# Fitting a helical minibinder to a cupin surface

How does a helix grip a surface made largely of loops and prolines? Proline offers a nonpolar ring but no backbone NH to donate a hydrogen bond, and here the prolines lie among aromatic, polar and charged side chains. Our target is a Cupin 2 conserved barrel domain-containing protein from unclassified Chloroflexota, and our binder has 74 residues.

Target sequence: MSEGKYSQYVITAPTLKGDFPPLAQRMVYDGLTKGGTGNVGIRYSYFYGPPFQFEVPHRHDYDQFLCFLGTPEDVRVFDAEVEIWLGDEKEKHTMTESTVVHVPAGLLHCPMNYKRISKPIMLINITLGGEYIKKGAKGELLPWRPDMPKK

Starting binder: MKEQVEDLISNSKENIKYVEKIKDREKKYNSALFFYERLSELYDFYKDGVGEDSVKEMEELLKKFEDILEELEQ

Predicted starting complex, target first:
């Protein structure tokens, strides 16, 4: 059958952005707000450069996992250097291999600095809440940036 | 905070140079907008906590991105 009993759970490429530096592709699933049906957010992006930095320091009321994966041609090859800042203590961590960063609920994190991207890498951002919400250091609600470029 | 801003300024200078070399108008616009929006958000966050020289540098870089975007919108 073309629809099937469970077709609402099969969500194909909910968002695909164009190919422009530094981004090759982005896909977004927000379980409670962007056509999803689960209490989780999943965002994945392919970055190919040039270097860039983004995200103001913020925290979430739920757990988050940032999964940095190697290049599409051979996922065992991670040819990039990415930094992330964690905690109010501003602890810098440098990633030069495939890495999972567990960001517990309440932990201040970012910015992320993609210092070098010699081969494309993938970031999978998993949030254990169905709506993406970020808060500043004092719990104030922060605007979330648009995922869609103009033109 | 100081290191984060120095990295932001350094990356943004490189981003300007990279964007200026893009030939495809649509890619150039989208790339410039991507970097501009990130710089703008981080500038608003940092501007009250760093020295005047760093604020001026970020503002100059924002203006460069704005000029690129304005030209491409004509």
């Amino acid at each position: 059958m073309s629809e099937g009993k469970y077709s609402q759970y099969v969500i194909t490429a909910p968002t695909l952005k164009g190919d422009f530096p530094p981004l090759a592709q982005r896909m977004v699933y927000d379980g409670l707000t962007k056509g999803g049906t689960g209490n989780v957010g999943i965002r994945y992006s392919y970055f190919y450069g040039p270097p860039f930095q983004f995200e103001v320091p913020h925290r979430h009321d739920y757990d988050q996992f940032l999964c940095f994966l190697g290049t599409p041609e051979d996922v065992r090859v991670f040819d990039a250097e990415v930094e992330i800042w964690l905690g109010d203590e501003k602890e810098k961590h440098t990633m030069t291999e495939s890495t999972v960063v567990h960001v517990p609920a309440g932990l201040l994190h970012c910015p992320m600095n993609y210092k070098r991207i010699s081969k494309p890498i993938m970031l999978i951002n998993i949030t254990l809440g169905g709506e993406y919400i970020k808060k500043g250091a004092k719990g104030e609600l922060l605007p979330w940036r648009p995922d869609m470029p103009k033109k | 905070m100081k290191e984060q801003v120095e990295d932001l300024i350094s990356n943004s200078k490189e981003n300007i140079k990279y964007v200026e070399k893009i030939k495809d108008r649509e890619k150039k616009y989208n790339s410039a907008l991507f970097f501009y929006e990130r710089l703008s958000e981080l500038y608003d966050f940092y501007k009250d906590g760093v020295g005047e020289d760093s604020v001026k540098e970020m503002e100059e870089l924002l203006k460069k991105f704005e000029d690129i975007l304005e030209e491409l919108e004509q």

Every structure and binding effect here is computed, and none is measured. Each candidate makes its replacements in the running best binder and is compared with it.

## Candidate 1

F34→Y, E37→A and Y46→H are predicted to be unfavorable for binding. All sit in the binder's second helix. F34 rests against target F20, P22 and F52, whereas tyrosine, in a shifted pose, meets target W144, R145 and P146. Perhaps the hydroxyl suits the original nonpolar patch poorly. A37 touches target P143, H46 has no steady partner, and the first helix loses hydrogen bonds to target Q53 and N113. We keep the starting design.

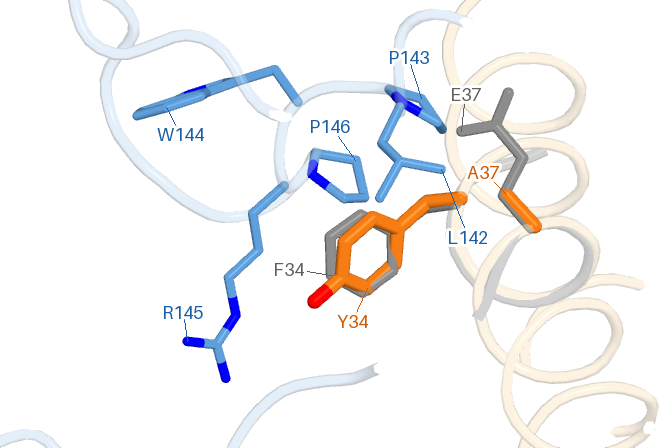
F34→Y and E37→A by target L142 to P146, with the old binder laid onto the new pose; old side chains are gray, new ones orange and target residues blue. Each close-up shows one of several predicted models, with close polar atoms joined by dashes; the text follows the consensus of the predictions, so the two can differ.

## Candidate 2

For E26→D with L33→E, the computed call is no real difference. In the second helix, position 26 gives up a glancing contact with target K151, and position 33 moves from target P149 to K150. Neither original contact seems essential, and the running best stays.

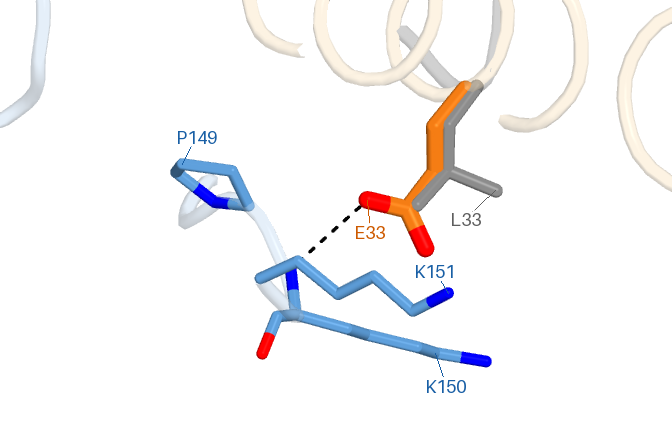
L33→E beside target P149, K150 and K151.

## Candidate 3

For binding to the target, E14→A, S31→Y and L42→W are predicted to be harmful. The small S31 hydrogen-bonds to the backbone of target P21; tyrosine bonds to target Y48 instead, and binder Y18 and I22 both leave that proline. A14 loses target P51. Tryptophan reaches target E55, P57 and P111 but gives up F54. Added bulk may be disturbing the fit, though we cannot single out one replacement.

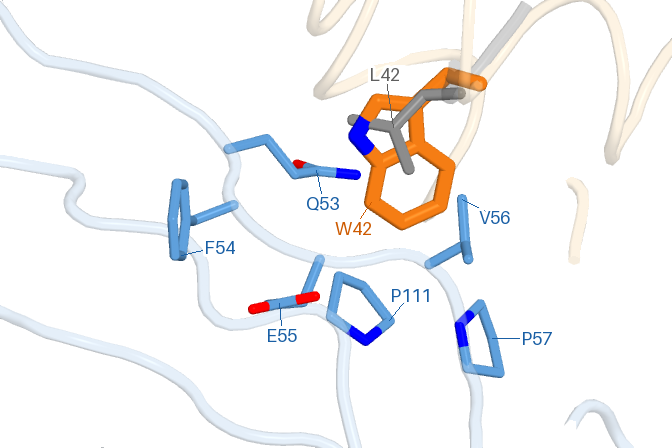
L42→W beside target Q53 to P57 and P111.

## Candidate 4

E14→R, I22→A and E41→K are strongly unfavorable in the prediction. Beforehand, E14 touches target P51, the loop residue I22 touches target P21, and E41 forms a salt bridge with target K134. Lysine at 41 could turn that attraction into repulsion, but this candidate cannot be placed reliably, so we have no new contacts to inspect.

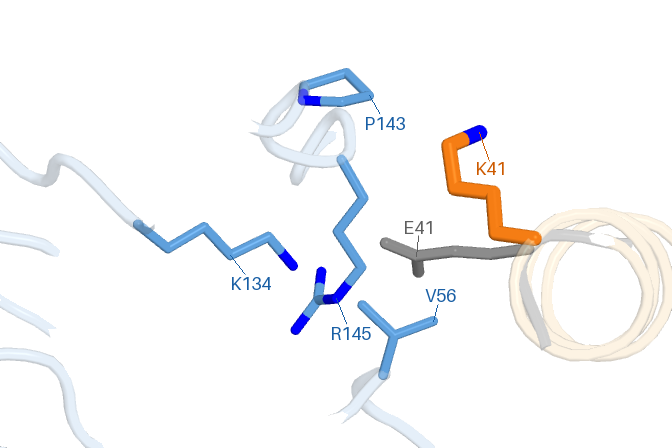
E41→K near target V56 and K134, with the variant laid onto the earlier design's pose.

## Candidate 5

For F34→I with E41→Y, the predicted call is much worse. Isoleucine keeps target F20 but loses P22 and F52, suggesting that a short, branched side chain cannot span the patch as a ring does. Tyrosine retains target V56 without the salt bridge. The binder shifts, and its K27 parts from target D19.

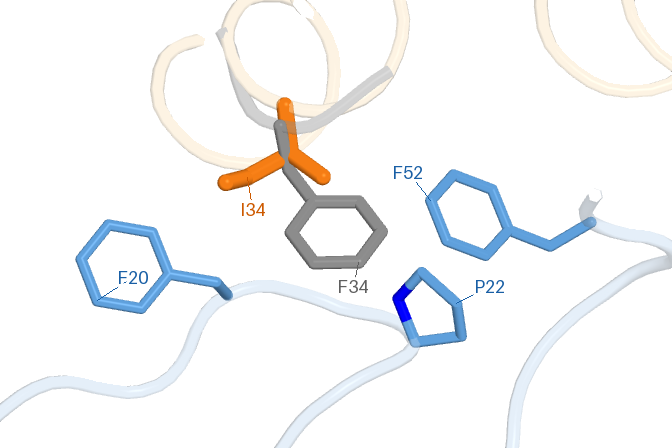
F34→I beside target F20, P22 and F52.

## Candidate 6

For predicted binding, E14→K and F45→L are essentially inconsequential. K14 leaves target P51, and L45 keeps target P57 while losing V56. Binder K27 loses its salt bridge, while binder F34 gains target L23 and F54, so the changes may offset one another. We still build on the starting design.

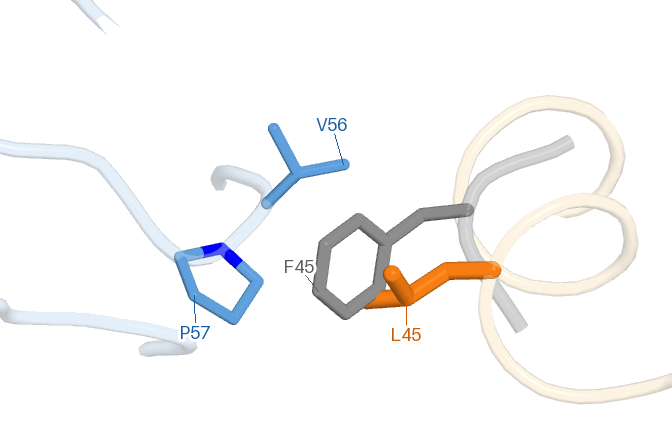
F45→L beside target V56 and P57.

## Candidate 7

L42→M with I68→M is predicted to be favorable. Methionine at 42 keeps leucine's contacts with target Q53, F54 and V56 and adds E55. Its flexible, unbranched chain plausibly lies along this stretch more comfortably. Position 68, in the third helix, has no steady target contact before or after, although an indirect contribution remains possible. Both replacements enter the running best.

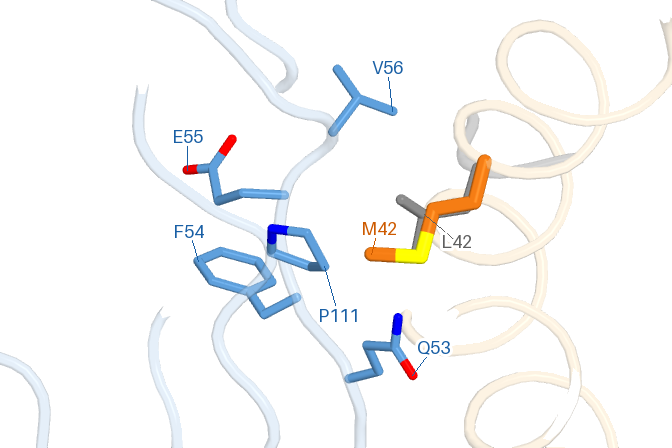
L42→M beside target Q53 to V56 and P111.

## Candidate 8

For K27→T with D67→E, the computed call is better. Early in the second helix, threonine trades lysine's salt bridge with target D19 for packing against target F20, and binder F34 picks up target L23. Salt bridges compete with water, so nonpolar contact may be worth more here. Position 67 stays off the interface. We carry both forward.

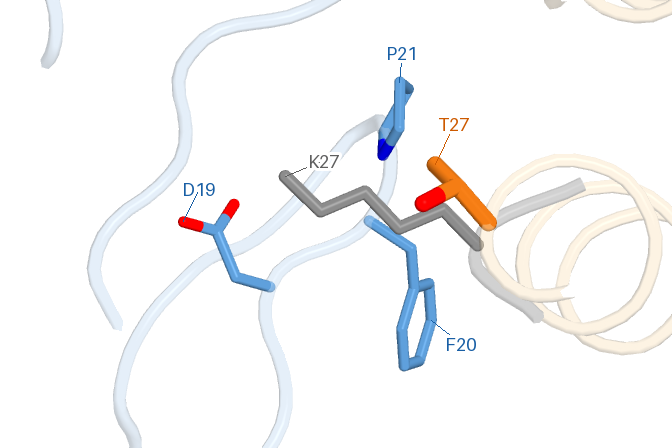
K27→T beside target D19, F20 and P21.

## Candidate 9

For binding to the target, E3→V, F34→L and S40→K are expected to be harmful. In the first helix, valine still touches target W85 but cannot keep the salt bridge to target K92, and binder D7 loses its hydrogen bond to target N113. L34 holds most of phenylalanine's partners, missing target F54. Position 40 has no steady contact either way, so the cost could come from either helix.

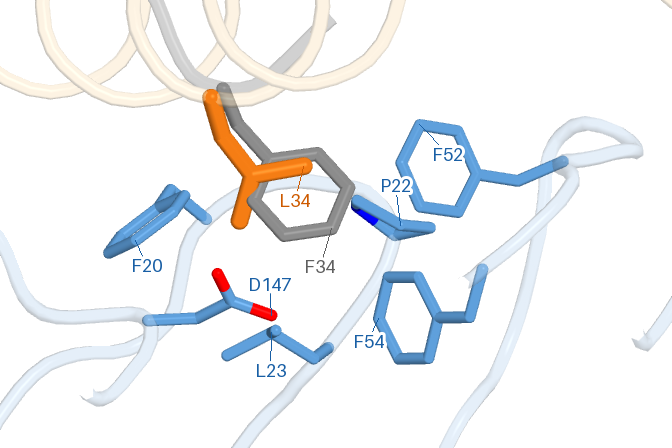
F34→L among target F20, P22, L23, F52 and F54.

## Candidate 10

E41→R with Y46→F comes out unfavorable in the computation. Arginine loses the packing on target V56 and puts a positive charge near target K134, glutamate's former partner. Position 46 only grazes the target with either ring, which makes 41 the likelier cause.

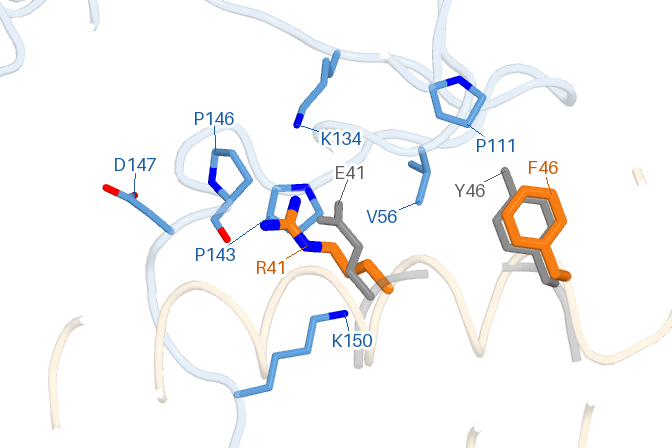
E41→R and Y46→F with target V56, P111 and K134.

## Candidate 11

For F35→L with F45→L, the predicted call is far worse. From the second helix, F35 bridges two target segments, P21 and P22 on one side and P50 and F52 on the other. Leucine reaches only target P22. L45 keeps target V56 and P57, and the same replacement is tolerated in candidate 6, so suspicion falls on the missing ring at 35.

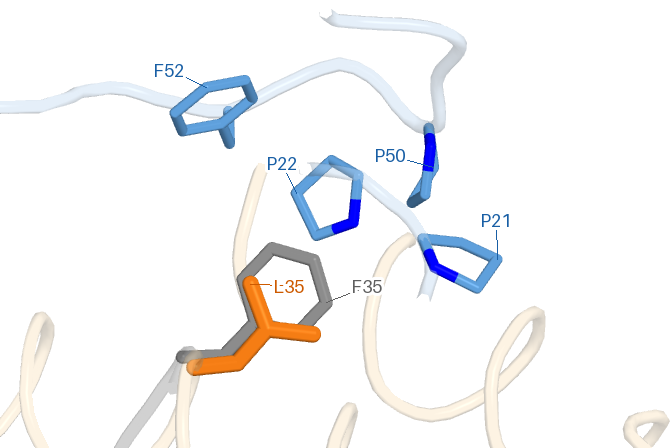
F35→L among target P21, P22, P50 and F52.

## Candidate 12

For modelled binding, Y18→M, S31→K and E41→K are very harmful. Y18 lies against target P21 and P50, and S31 bonds to the target backbone; neither replacement holds a steady contact. The binder moves, and K41 pairs with target E140. That new salt bridge apparently cannot repay what is lost around the prolines.

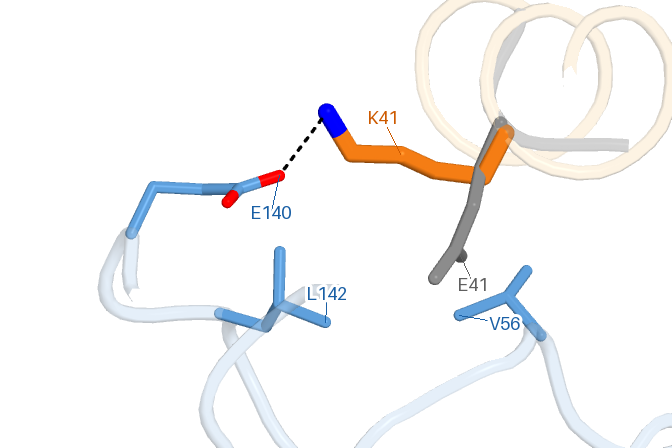
E41→K near target V56, E140 and L142, with the old binder laid onto the new pose.

## Candidate 13

N15→Q, F45→Y and E60→K are favorable for predicted binding. In the first helix, glutamine preserves the hydrogen bond to the backbone of target P51 and, being one methylene longer, also reaches target P50. Binder Y18 gains target G49. Y45 keeps target V56 and P57, and position 60 stays off the interface. Fuller coverage of the proline loop may explain the gain, and all three join the running best.

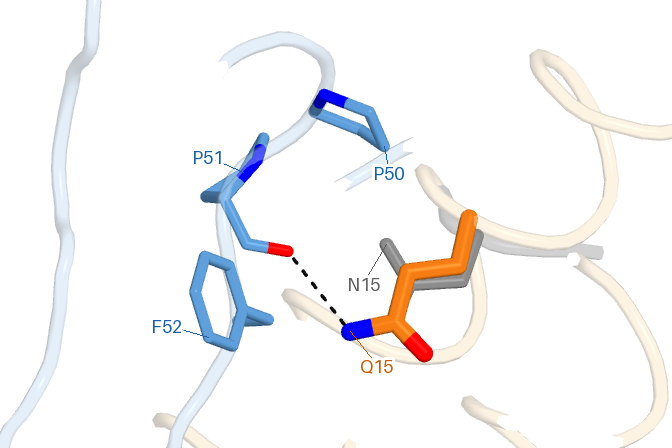
N15→Q beside target P50, P51 and F52.

## Candidate 14

For S31→Y with E41→Y, the computed call is much worse. Y31 touches target P21 without serine's hydrogen bond, and binder Y18 and I22 lose that proline, just as in candidate 3. The repetition suggests crowding. Y41 keeps target V56 and adds P143 and P146, but its wider reach does not rescue the pair.

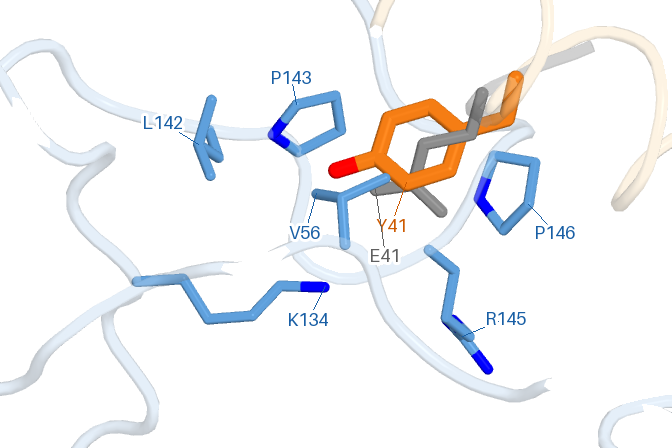
E41→Y with target V56, K134, P143 and P146.

## Candidate 15

For binding to the target, Q4→M and Y18→R are predicted to do harm. M4 retains glutamine's contacts and adds target N113, while R18 keeps both target prolines and loses G49. These modest changes explain little. The cost may lie elsewhere in the first helix, where E3 loses target W85 and K92, and N11 loses target F52.

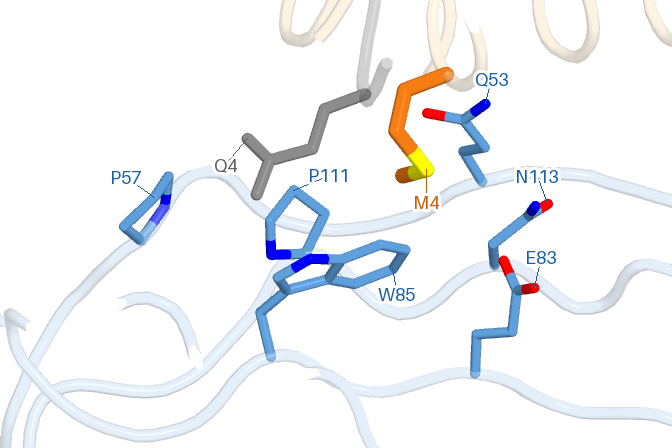
Q4→M with target Q53, W85, P111 and N113.

## Candidate 16

M1→Y, D7→N and N11→M are computed to be strongly unfavorable. D7 and N11 both hydrogen-bond to target N113, and N11 also bonds to target Q53. Their replacements touch these residues without those bonds, while Y1 settles against target K90. Packing seems a poor substitute for pairing with the target's amides.

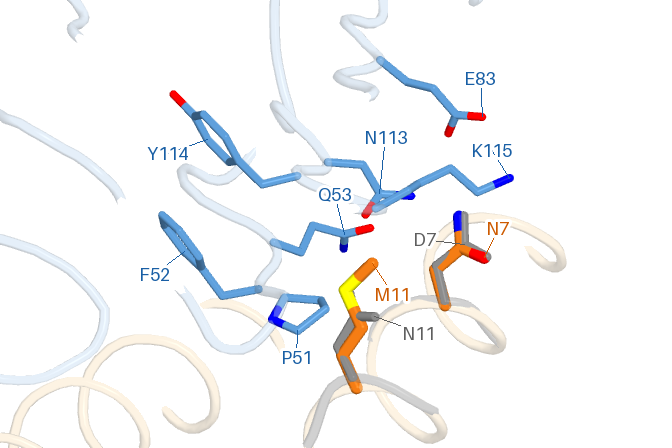
N11→M and D7→N with target P51, F52, Q53, N113 and K115.

## Candidate 17

For L33→N with R38→Q, the predicted call is about the same. Position 33 gives up only a faint contact with target K150. Q38 stays against target F54 and exchanges a salt bridge with target D147 for a hydrogen bond to the backbone of target E55, perhaps an even trade. Neither replacement is kept.

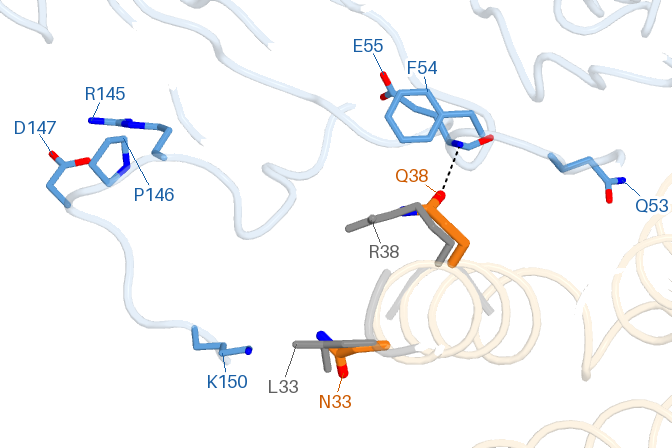
R38→Q and L33→N with target F54, E55, D147 and K150.

## Candidate 18

For expected binding, Q15→T and M42→L are very harmful. Threonine keeps both the packing on target P50 and the bond to target P51, although binder Y18 loses target G49. Returning to leucine at 42 gives up target F54 and E55. That agrees with candidate 7 in suggesting a preference for methionine, but neither comparison isolates it.

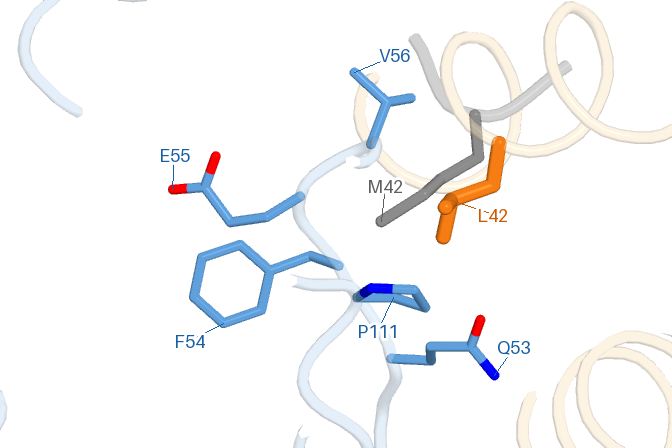
M42→L beside target Q53 to V56 and P111.

## What this target wants from a binder

The overall best is candidate 13, predicted to bind far better than the start, with a confidently modelled interface. It carries N15→Q, K27→T, L42→M, F45→Y, E60→K, D67→E and I68→M.

Final binder: MKEQVEDLISNSKEQIKYVEKIKDRETKYNSALFFYERLSEMYDYYKDGVGEDSVKEMEKLLKKFEEMLEELEQ

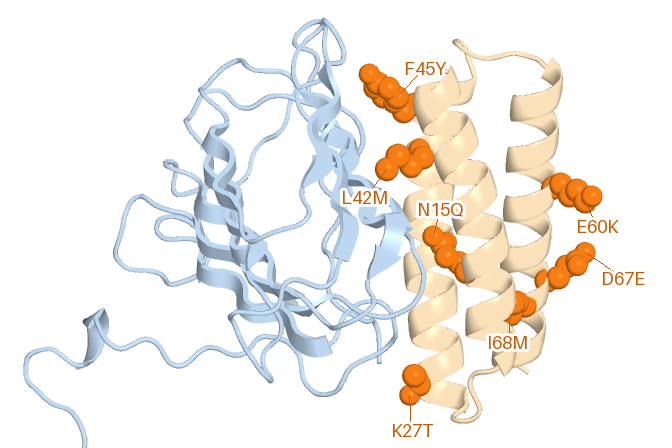
The final complex, with the target pale blue, the binder pale orange and side chains that differ from the start as orange spheres.

Since replacements come in groups, our lessons about single positions are inferences. The predictions favor phenylalanines at binder positions 34 and 35, set against the target's prolines and aromatic rings. Around them, they favor Y18 and a small, hydrogen-bonding S31 at target P21, T27 against target F20, Q15 at target P50 and P51, and a flexible M42 along target Q53 to V56.

In the first helix they favor polar partners: E3 for target K92, and D7 and N11 for target N113. They also favor glutamate at 41, although its salt bridge is absent from the final model, so charge pairing may not be the whole reason. Binder positions 26, 33, 38 and 45 appear more forgiving.

The predictions disfavor aliphatic side chains at 34 and 35, tyrosine at 34, bulk at 31, positive or aromatic residues at 41, and extra packing bought at the price of the first helix's hydrogen bonds.